User: The target is bacterial pyridoxamine 5'-phosphate oxidase.

Target sequence: MAKQFPALDDKHIQFIEQQKLFFVATAADQGYVNVSPKGLDSLRIINKHTVAWLNLTGSGNESAAHILQNPRMTLMFCSFDKQPLILRLYGTATAIHPKDSDWPQYDGLFPDYRGARQIFLLSIELVQTSCGFAVPY

Starting nanobody: QVQLVESGGGLVQPGGSLRLSCAASGFTISDDAMTWVRQAPGKGPEWIAVIFWSGSTRRTDSTKGRFTISRDNAKNTLYLQMTSLKPEDTALYYCAKVSIRRGSPEYRGPGTQVTVSS

Predicted structure:
Amino acid sequence: MAKQFPALDDKHIQFIEQQKLFFVATAADQGYVNVSPKGLDSLRIINKHTVAWLNLTGSGNESAAHILQNPRMTLMFCSFDKQPLILRLYGTATAIHPKDSDWPQYDGLFPDYRGARQIFLLSIELVQTSCGFAVPY
Amino acid sequence: QVQLVESGGGLVQPGGSLRLSCAASGFTISDDAMTWVRQAPGKGPEWIAVIFWSGSTRRTDSTKGRFTISRDNAKNTLYLQMTSLKPEDTALYYCAKVSIRRGSPEYRGPGTQVTVSS
């Protein structure tokens, strides 16, 4: 059963923190949709309406280019075992780059990783949960 | 109205300890990520520590584990426990709510001065 929420609640956050990775989806107005896996240590839950994630070298470059044209971004978290659930965060994102004057206030949220490219702030507009049992083995 | 007020600073000898407090009003500190930042004269701001909504924390390596962030949700107050203080820790220390909008004013307090000298 799919449910929709305007913001994260405590159960959503407990679920997110149990995952090892999540997926990021972005798209410009035209062209292919980018979907990239990210390790959970690159994600920070700022409050129930906002998450930040640190982009390292790789497919995150495409996400930054997409956001410039169309700021929509979706994060997806999945579990198929003990708690079979799919959680999606829909919203709009902005990018913070190392050269920006406000970079230092966000950079401290994350470990000192080599290859940091930017930090994305996602403003959550919709949280959706759905059952993971529908996935065939 | 969001307001943050720091206290607990002062003059302390090297090796000493201080606990800084940050009283928050206008929002619930456990609903947001909260940070401590310091700024020495003539230098840019240096992030010290953050406590996330979940209660998990991170801290800068530059203080070598001597500073610990915590909060008391019942008092809506953020803390920074500082130990083994050194002269290079002399700075204005302020708390901040992590900014969620680019270009918006940062929500921070006026800060509390910590001076470490013999």

All structures and effects on binding here are computed predictions, not measurements.

With each chain numbered sequentially, how does the nanobody fare in a round of D32T, A33K and W53V?

Advisor: The calculation disfavors it, so the start remains the template, the best design so far. In the template, binder D32 hydrogen-bonds to target N47, A33 pairs backbones with target I46, and W53 rests on target I13. The variant has no reliable pose. Lysine may crowd the backbone pairing, but no replacement is tested alone.

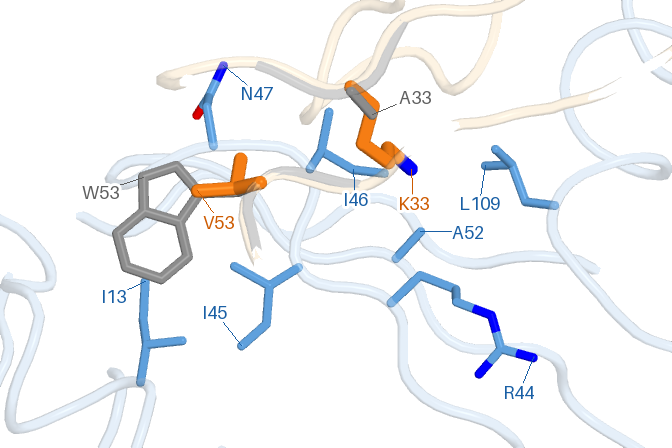
A33K and W53V overlaid on the template's pose near target I13 and I46, with old side chains gray, new ones orange and target residues blue. Here and below, any dashes link polar atoms that lie close in one sampled model; only those that persist from model to model count as bonds in the text.

User: What about D32T with S99W?

Advisor: This pair is disfavored too. Binder S99 hydrogen-bonds to target Y106 through both backbone and side chain. Tryptophan removes the hydroxyl and may be too bulky there, though the variant is placed too uncertainly to tell.

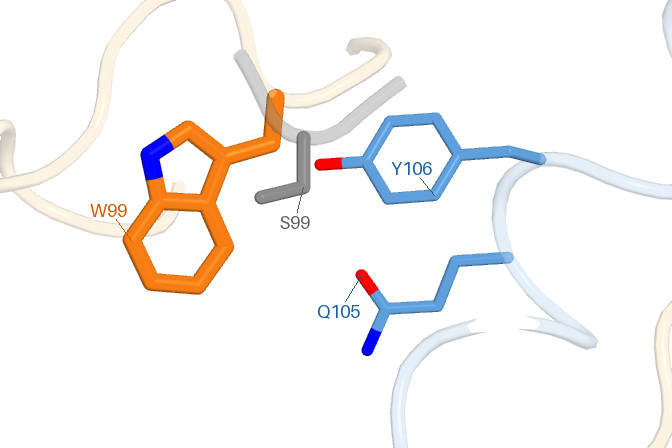
S99W beside target Q105 and Y106.

User: How do V50E, R58M and R102Y do?

Advisor: They are disfavored, with no dependable pose. Binder R58 loses the group that hydrogen-bonds to the target F110 backbone, and R102 loses the charge that pairs with target D100 and D102. V50E also puts an acid near hydrophobic target L109. Any of these could contribute.

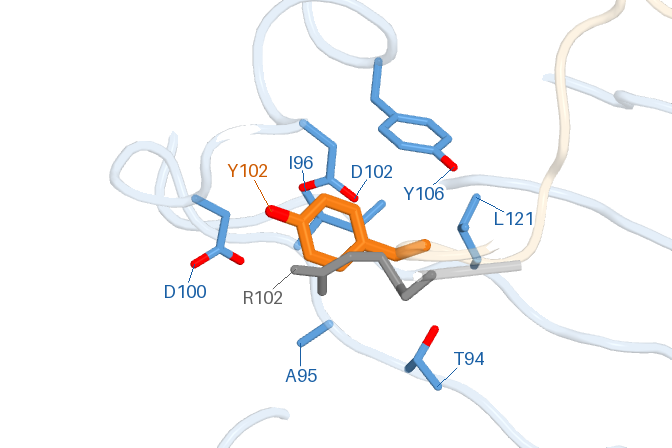
R102Y overlaid on the template's pose near target I96, D100 and D102.

User: And D32R, S99L and R101K?

Advisor: The calculation disfavors the set and cannot place it confidently. Binder R101 only grazes target Y106, and lysine keeps its charge. The likelier causes are the larger side chains at 32 and 99, which may disrupt hydrogen bonds to target N47 and Y106.

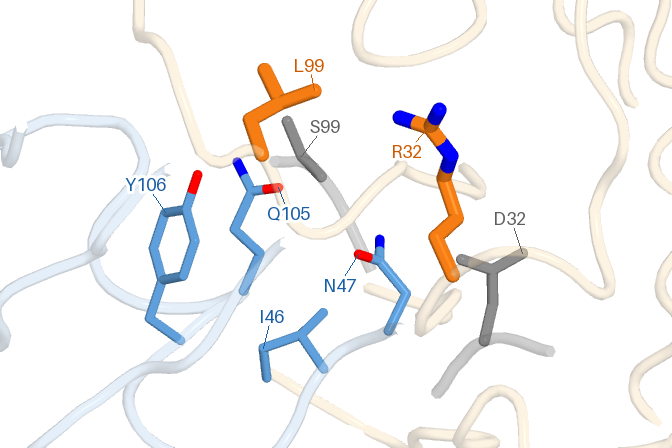
S99L and D32R with target I46, N47, Q105 and Y106.

User: What happens with D32Y and R101M?

Advisor: This round is also disfavored. A ring replaces the small acid facing target N47, and binder position 101 loses its charge. Without a trustworthy pose, the contacts cannot explain the result.

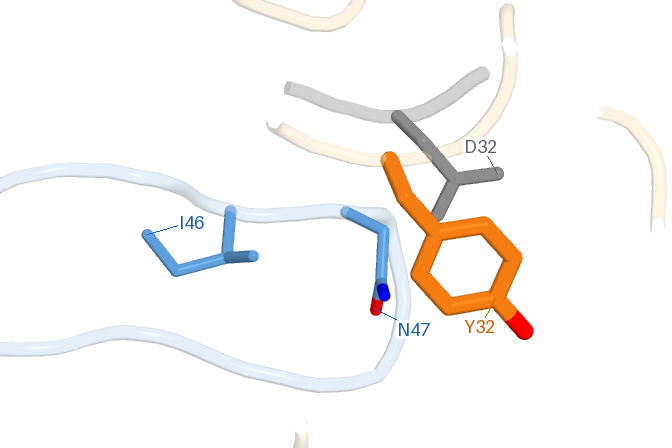
D32Y beside target I46 and N47.

User: How about S99D with R102Y?

Advisor: The template is still favored over the variant, whose placement is uncertain. The binder gains an acid and loses the arginine that bridges to target D100 and D102, a shift in charge that may suit this acidic patch poorly.

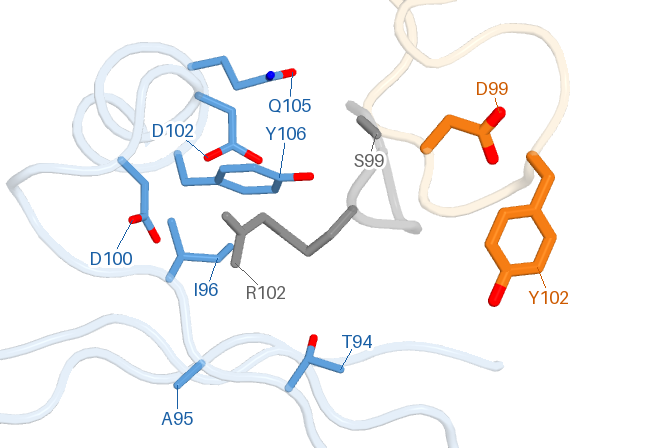
R102Y and S99D overlaid on the template's pose near target D100, D102 and Y106.

User: What do D32H and R102P do?

Advisor: The calculation strongly favors them, and both enter the template. Binder H32 keeps the hydrogen bond to target N47 and adds packing against target I46 and N47. P102 gives up arginine's salt bridges and nestles against target T94, I96 and L121, while the backbone of binder G103 now bonds to target D102. Those salt bridges are therefore dispensable in the model. A compact nonpolar ring plausibly suits this patch, but the two replacements share the credit.

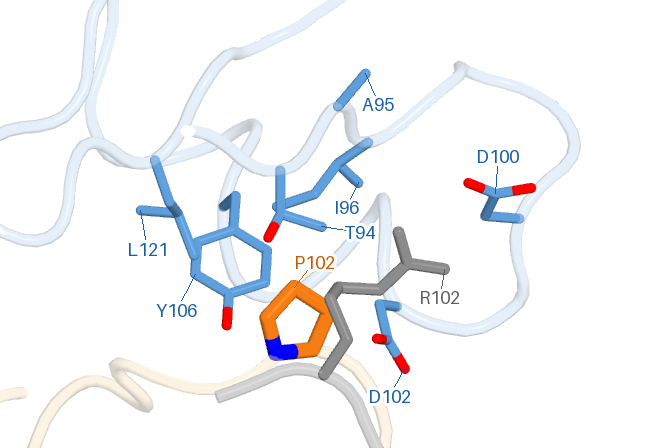
R102P among target T94, I96, D102 and L121.

User: What follows from V98I and G103V?

Advisor: They are strongly disfavored, and no reliable pose emerges. Binder V98 sits against target I46 and L109, where an extra carbon may not fit. Valine at 103 could also restrict the backbone shape that lets glycine reach target D102.

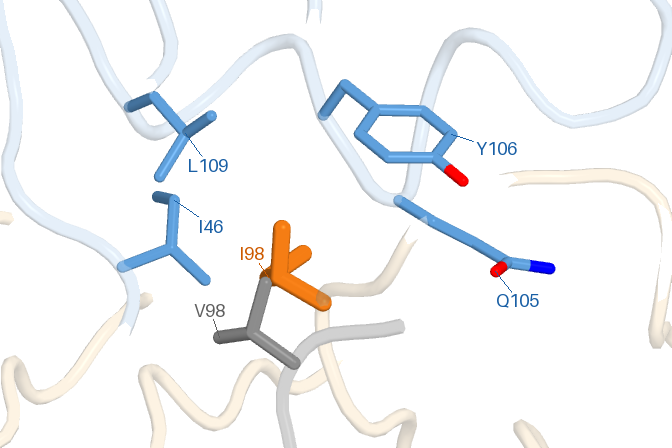
V98I near target I46, Y106 and L109.

User: And R58K with G103E?

Advisor: The calculation disfavors this by a wide margin, leaving the pose unresolved. In the template, binder R58 hydrogen-bonds to the backbone of target G108, L109 and F110. Lysine keeps the charge but lacks arginine's broad, flat array of donors. Glutamate at binder 103 may also repel target D102.

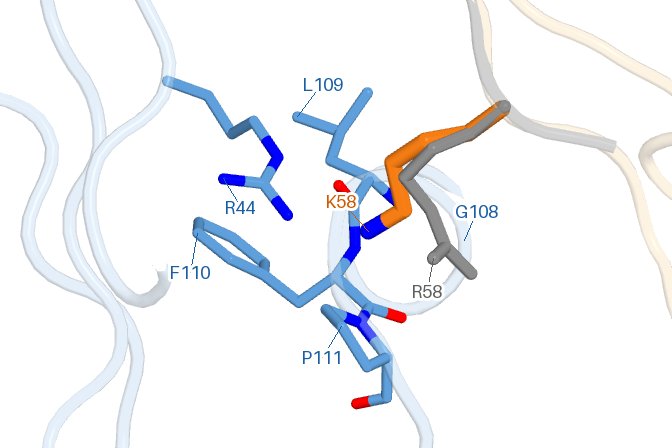
R58K overlaid on the template's pose near target G108, L109, F110 and P111.

User: How do D31A and I100N fare?

Advisor: They are heavily disfavored. Binder D31 only brushes target I46 and N47, while I100 leans on target T50. Asparagine may weaken that packing, but such modest contacts hardly explain so large a drop, and the variant has no credible pose to inspect.

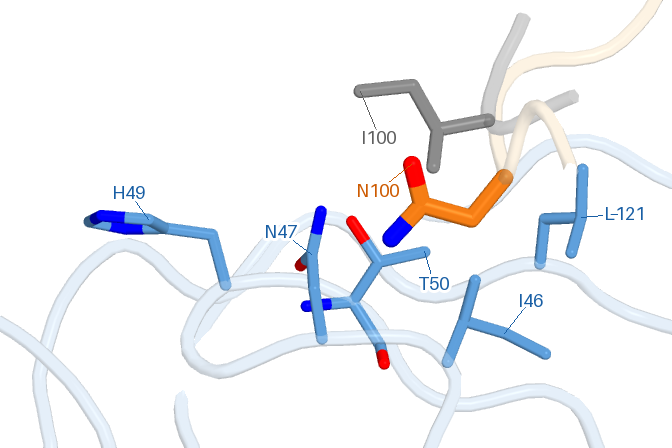
I100N overlaid on the template's pose near target N47, T50 and L121.

User: What about H32Y, W53L and S99G?

Advisor: This set is favored and becomes the template. Binder L53 lies against target I45 and N47, whereas tryptophan meets target I13 and K48. Y32 still touches target N47, without the hydrogen bond. G99 trades serine's bonds to target Y106 for a backbone bond to target Q105.

Elsewhere, binder D31 gains a salt bridge to target K48 and V98 reaches target Y106, although I100 and P102 lose some packing. Smaller residues at 53 and 99 may let the loops settle differently, but their effects cannot be separated.

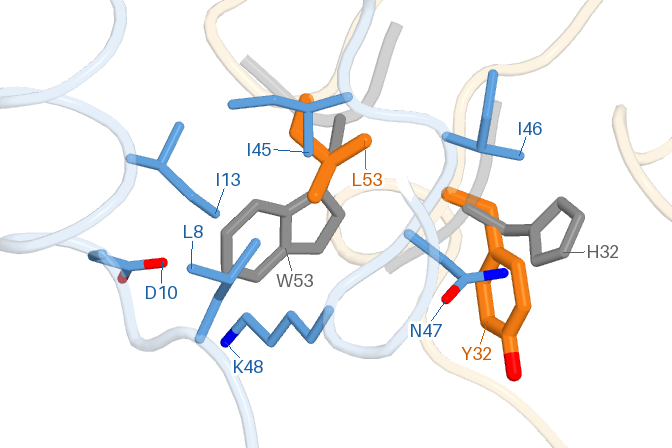
W53L and H32Y near target I13, I45, N47 and K48.

User: What comes of Y32H with I100T?

Advisor: The calculation favors the pair, and both carry forward. Binder H32 contacts target N47, as tyrosine does. T100 exchanges a backbone bond to target Q105 for packing against target T50. Binder G99 adds a backbone bond to target Y106, and P102 regains target T94 and I96. Threonine, branched like isoleucine but smaller, may help seat the CDR3 loop, though histidine could contribute too.

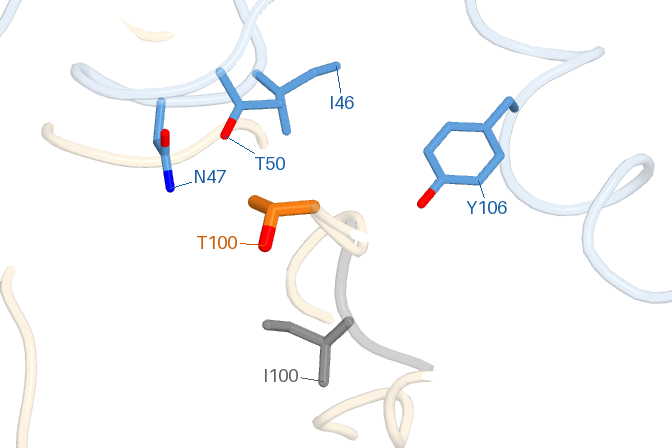
I100T near target T50 and Y106, with the old binder overlaid on the new pose.

User: How about H32D, V98P and G99S?

Advisor: They are neither favored nor disfavored, so the template stays. Binder D32 hydrogen-bonds to target N47, and S99 keeps glycine's backbone bonds. P98 holds target I46 and Y106 but loses L109. New contacts from binder S104 and E106 to target Q105 may offset that loss and others at binder R58 and P102.

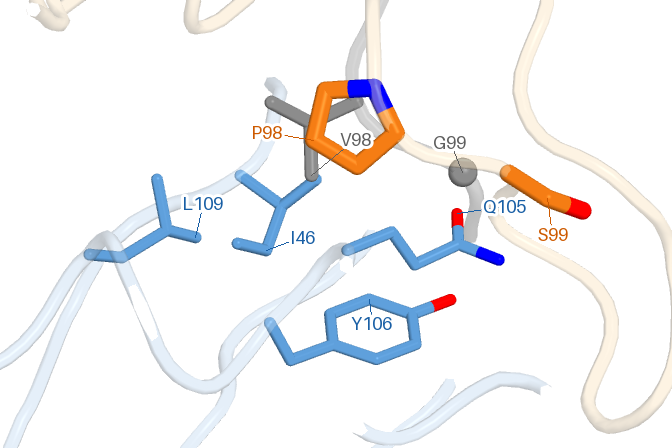
V98P and G99S with target I46, Q105, Y106 and L109.

User: And S54H, G99L and P102H?

Advisor: That combination is disfavored. Binder H54 keeps serine's hydrogen bond to target E17 and adds packing. However, L99 touches target Q105 and Y106 without glycine's backbone bonds, and H102 makes no lasting contact where proline covers target T94, I96 and L121. These CDR3 losses seem the likelier cause.

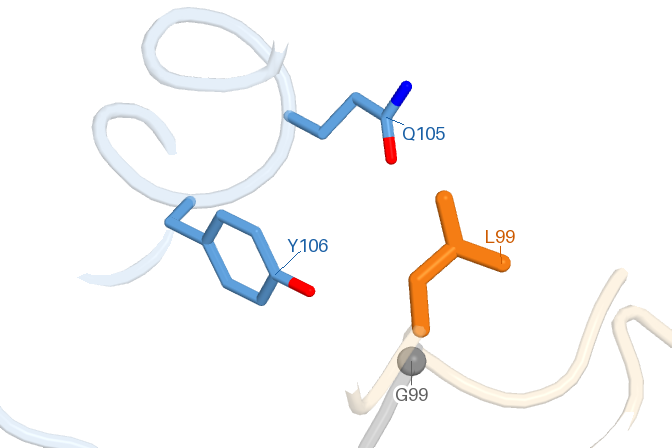
G99L beside target Q105 and Y106.

User: What do F52H, S54I and T100I give?

Advisor: The calculation strongly disfavors them. Binder H52 loses phenylalanine's contact with target L109 and bonds to target E17, while I54 gives up that partner for target D10, I13 and Q14. I100 only skims target T50. Binder W47 gains packing, but D31 loses its salt bridge, V50 its contact with target L109, and R58 its bond to target G108. Such scattered changes suggest that the whole interface shifts.

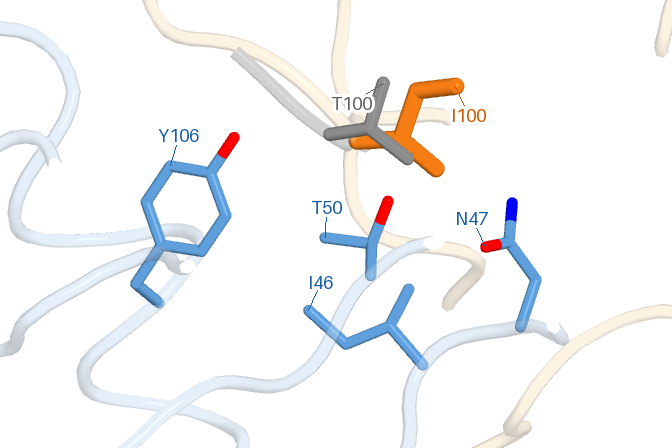
T100I near target I46, N47, T50 and Y106.

User: How does H32T with T100F compare?

Advisor: It is disfavored relative to the template. Binder T32 swaps packing against target N47 for a hydrogen bond to the target I46 backbone, and F100 still meets target T50. The contacts offer no clear explanation.

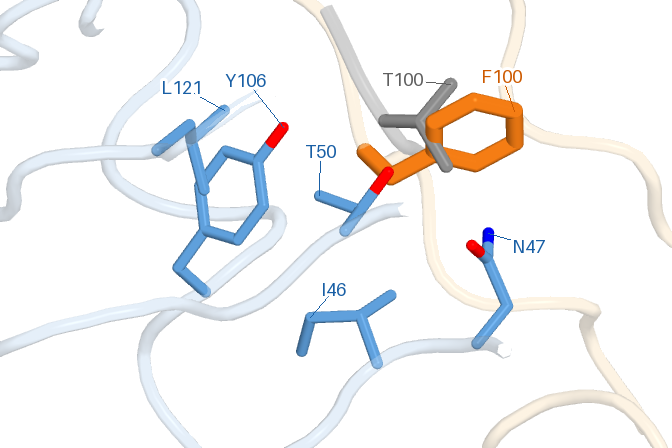
T100F near target T50, Y106 and L121.

User: What about A33I and V98P?

Advisor: The calculation disfavors this round. Binder I33 keeps the backbone pairing with target I46 and adds contact with target R44, I45 and L109. Yet P98 loses target I46, binder V50 and F52 lose target L109, and D31 loses its salt bridge. The larger side chain at 33 may gain its contacts by displacing its neighbors.

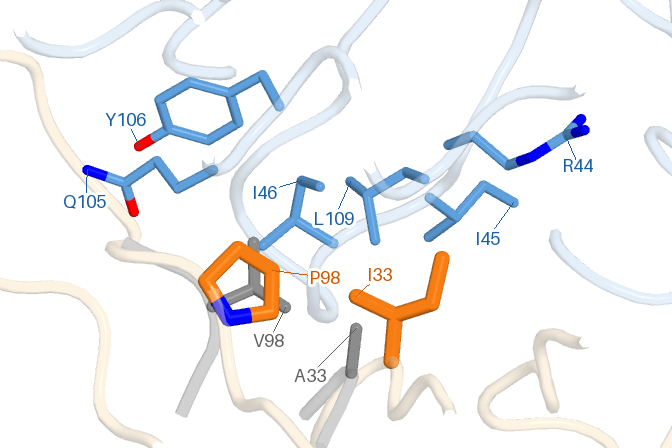
V98P and A33I among target R44, I45, I46, Y106 and L109.

User: Which design comes out best overall?

Advisor: The template carrying D32H, W53L, S99G, I100T and R102P. It is strongly favored over the start, and its interface is confidently predicted.

Final sequence: QVQLVESGGGLVQPGGSLRLSCAASGFTISDHAMTWVRQAPGKGPEWIAVIFLSGSTRRTDSTKGRFTISRDNAKNTLYLQMTSLKPEDTALYYCAKVGTRPGSPEYRGPGTQVTVSS

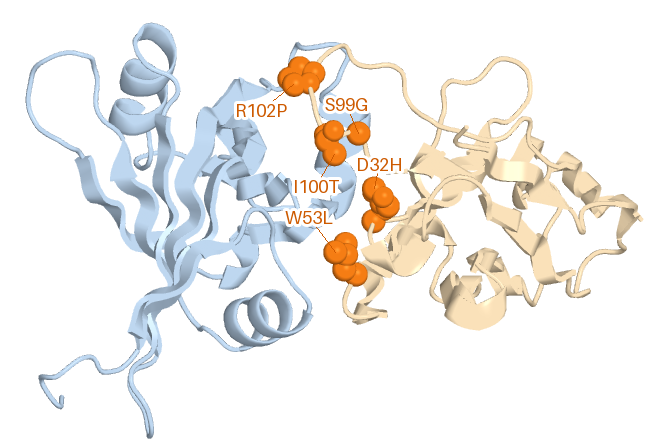
The whole final complex, with the target pale blue, the binder pale orange and side chains that differ from the start as orange spheres.

User: What does this target want from a binder?

Advisor: The predictions favor backbone hydrogen bonds supported by compact side chains, although grouped replacements make each preference an inference. In CDR3, that means valine at 98 against target I46, Y106 and L109, with proline tolerated in one combination. Glycine or serine suits 99, beside target Q105 and Y106, and threonine suits 100, against target T50. Proline at 102 covers target T94, I96 and L121, and glycine at 103 bonds to target D102.

In CDR1, the favored binder has D31 for target K48, H32 for target N47, and a small A33 pairing with target I46. Further along, binder W47, V50 and F52 supply nonpolar surface around target G108 and L109, L53 meets target I45, S54 bonds to target E17, and R58 grips the target backbone from G108 to F110.

The predictions disfavor combinations that put bulk at binder 33, 99 or 103, place aromatic rings at 100 or 102, or replace F52 or R58.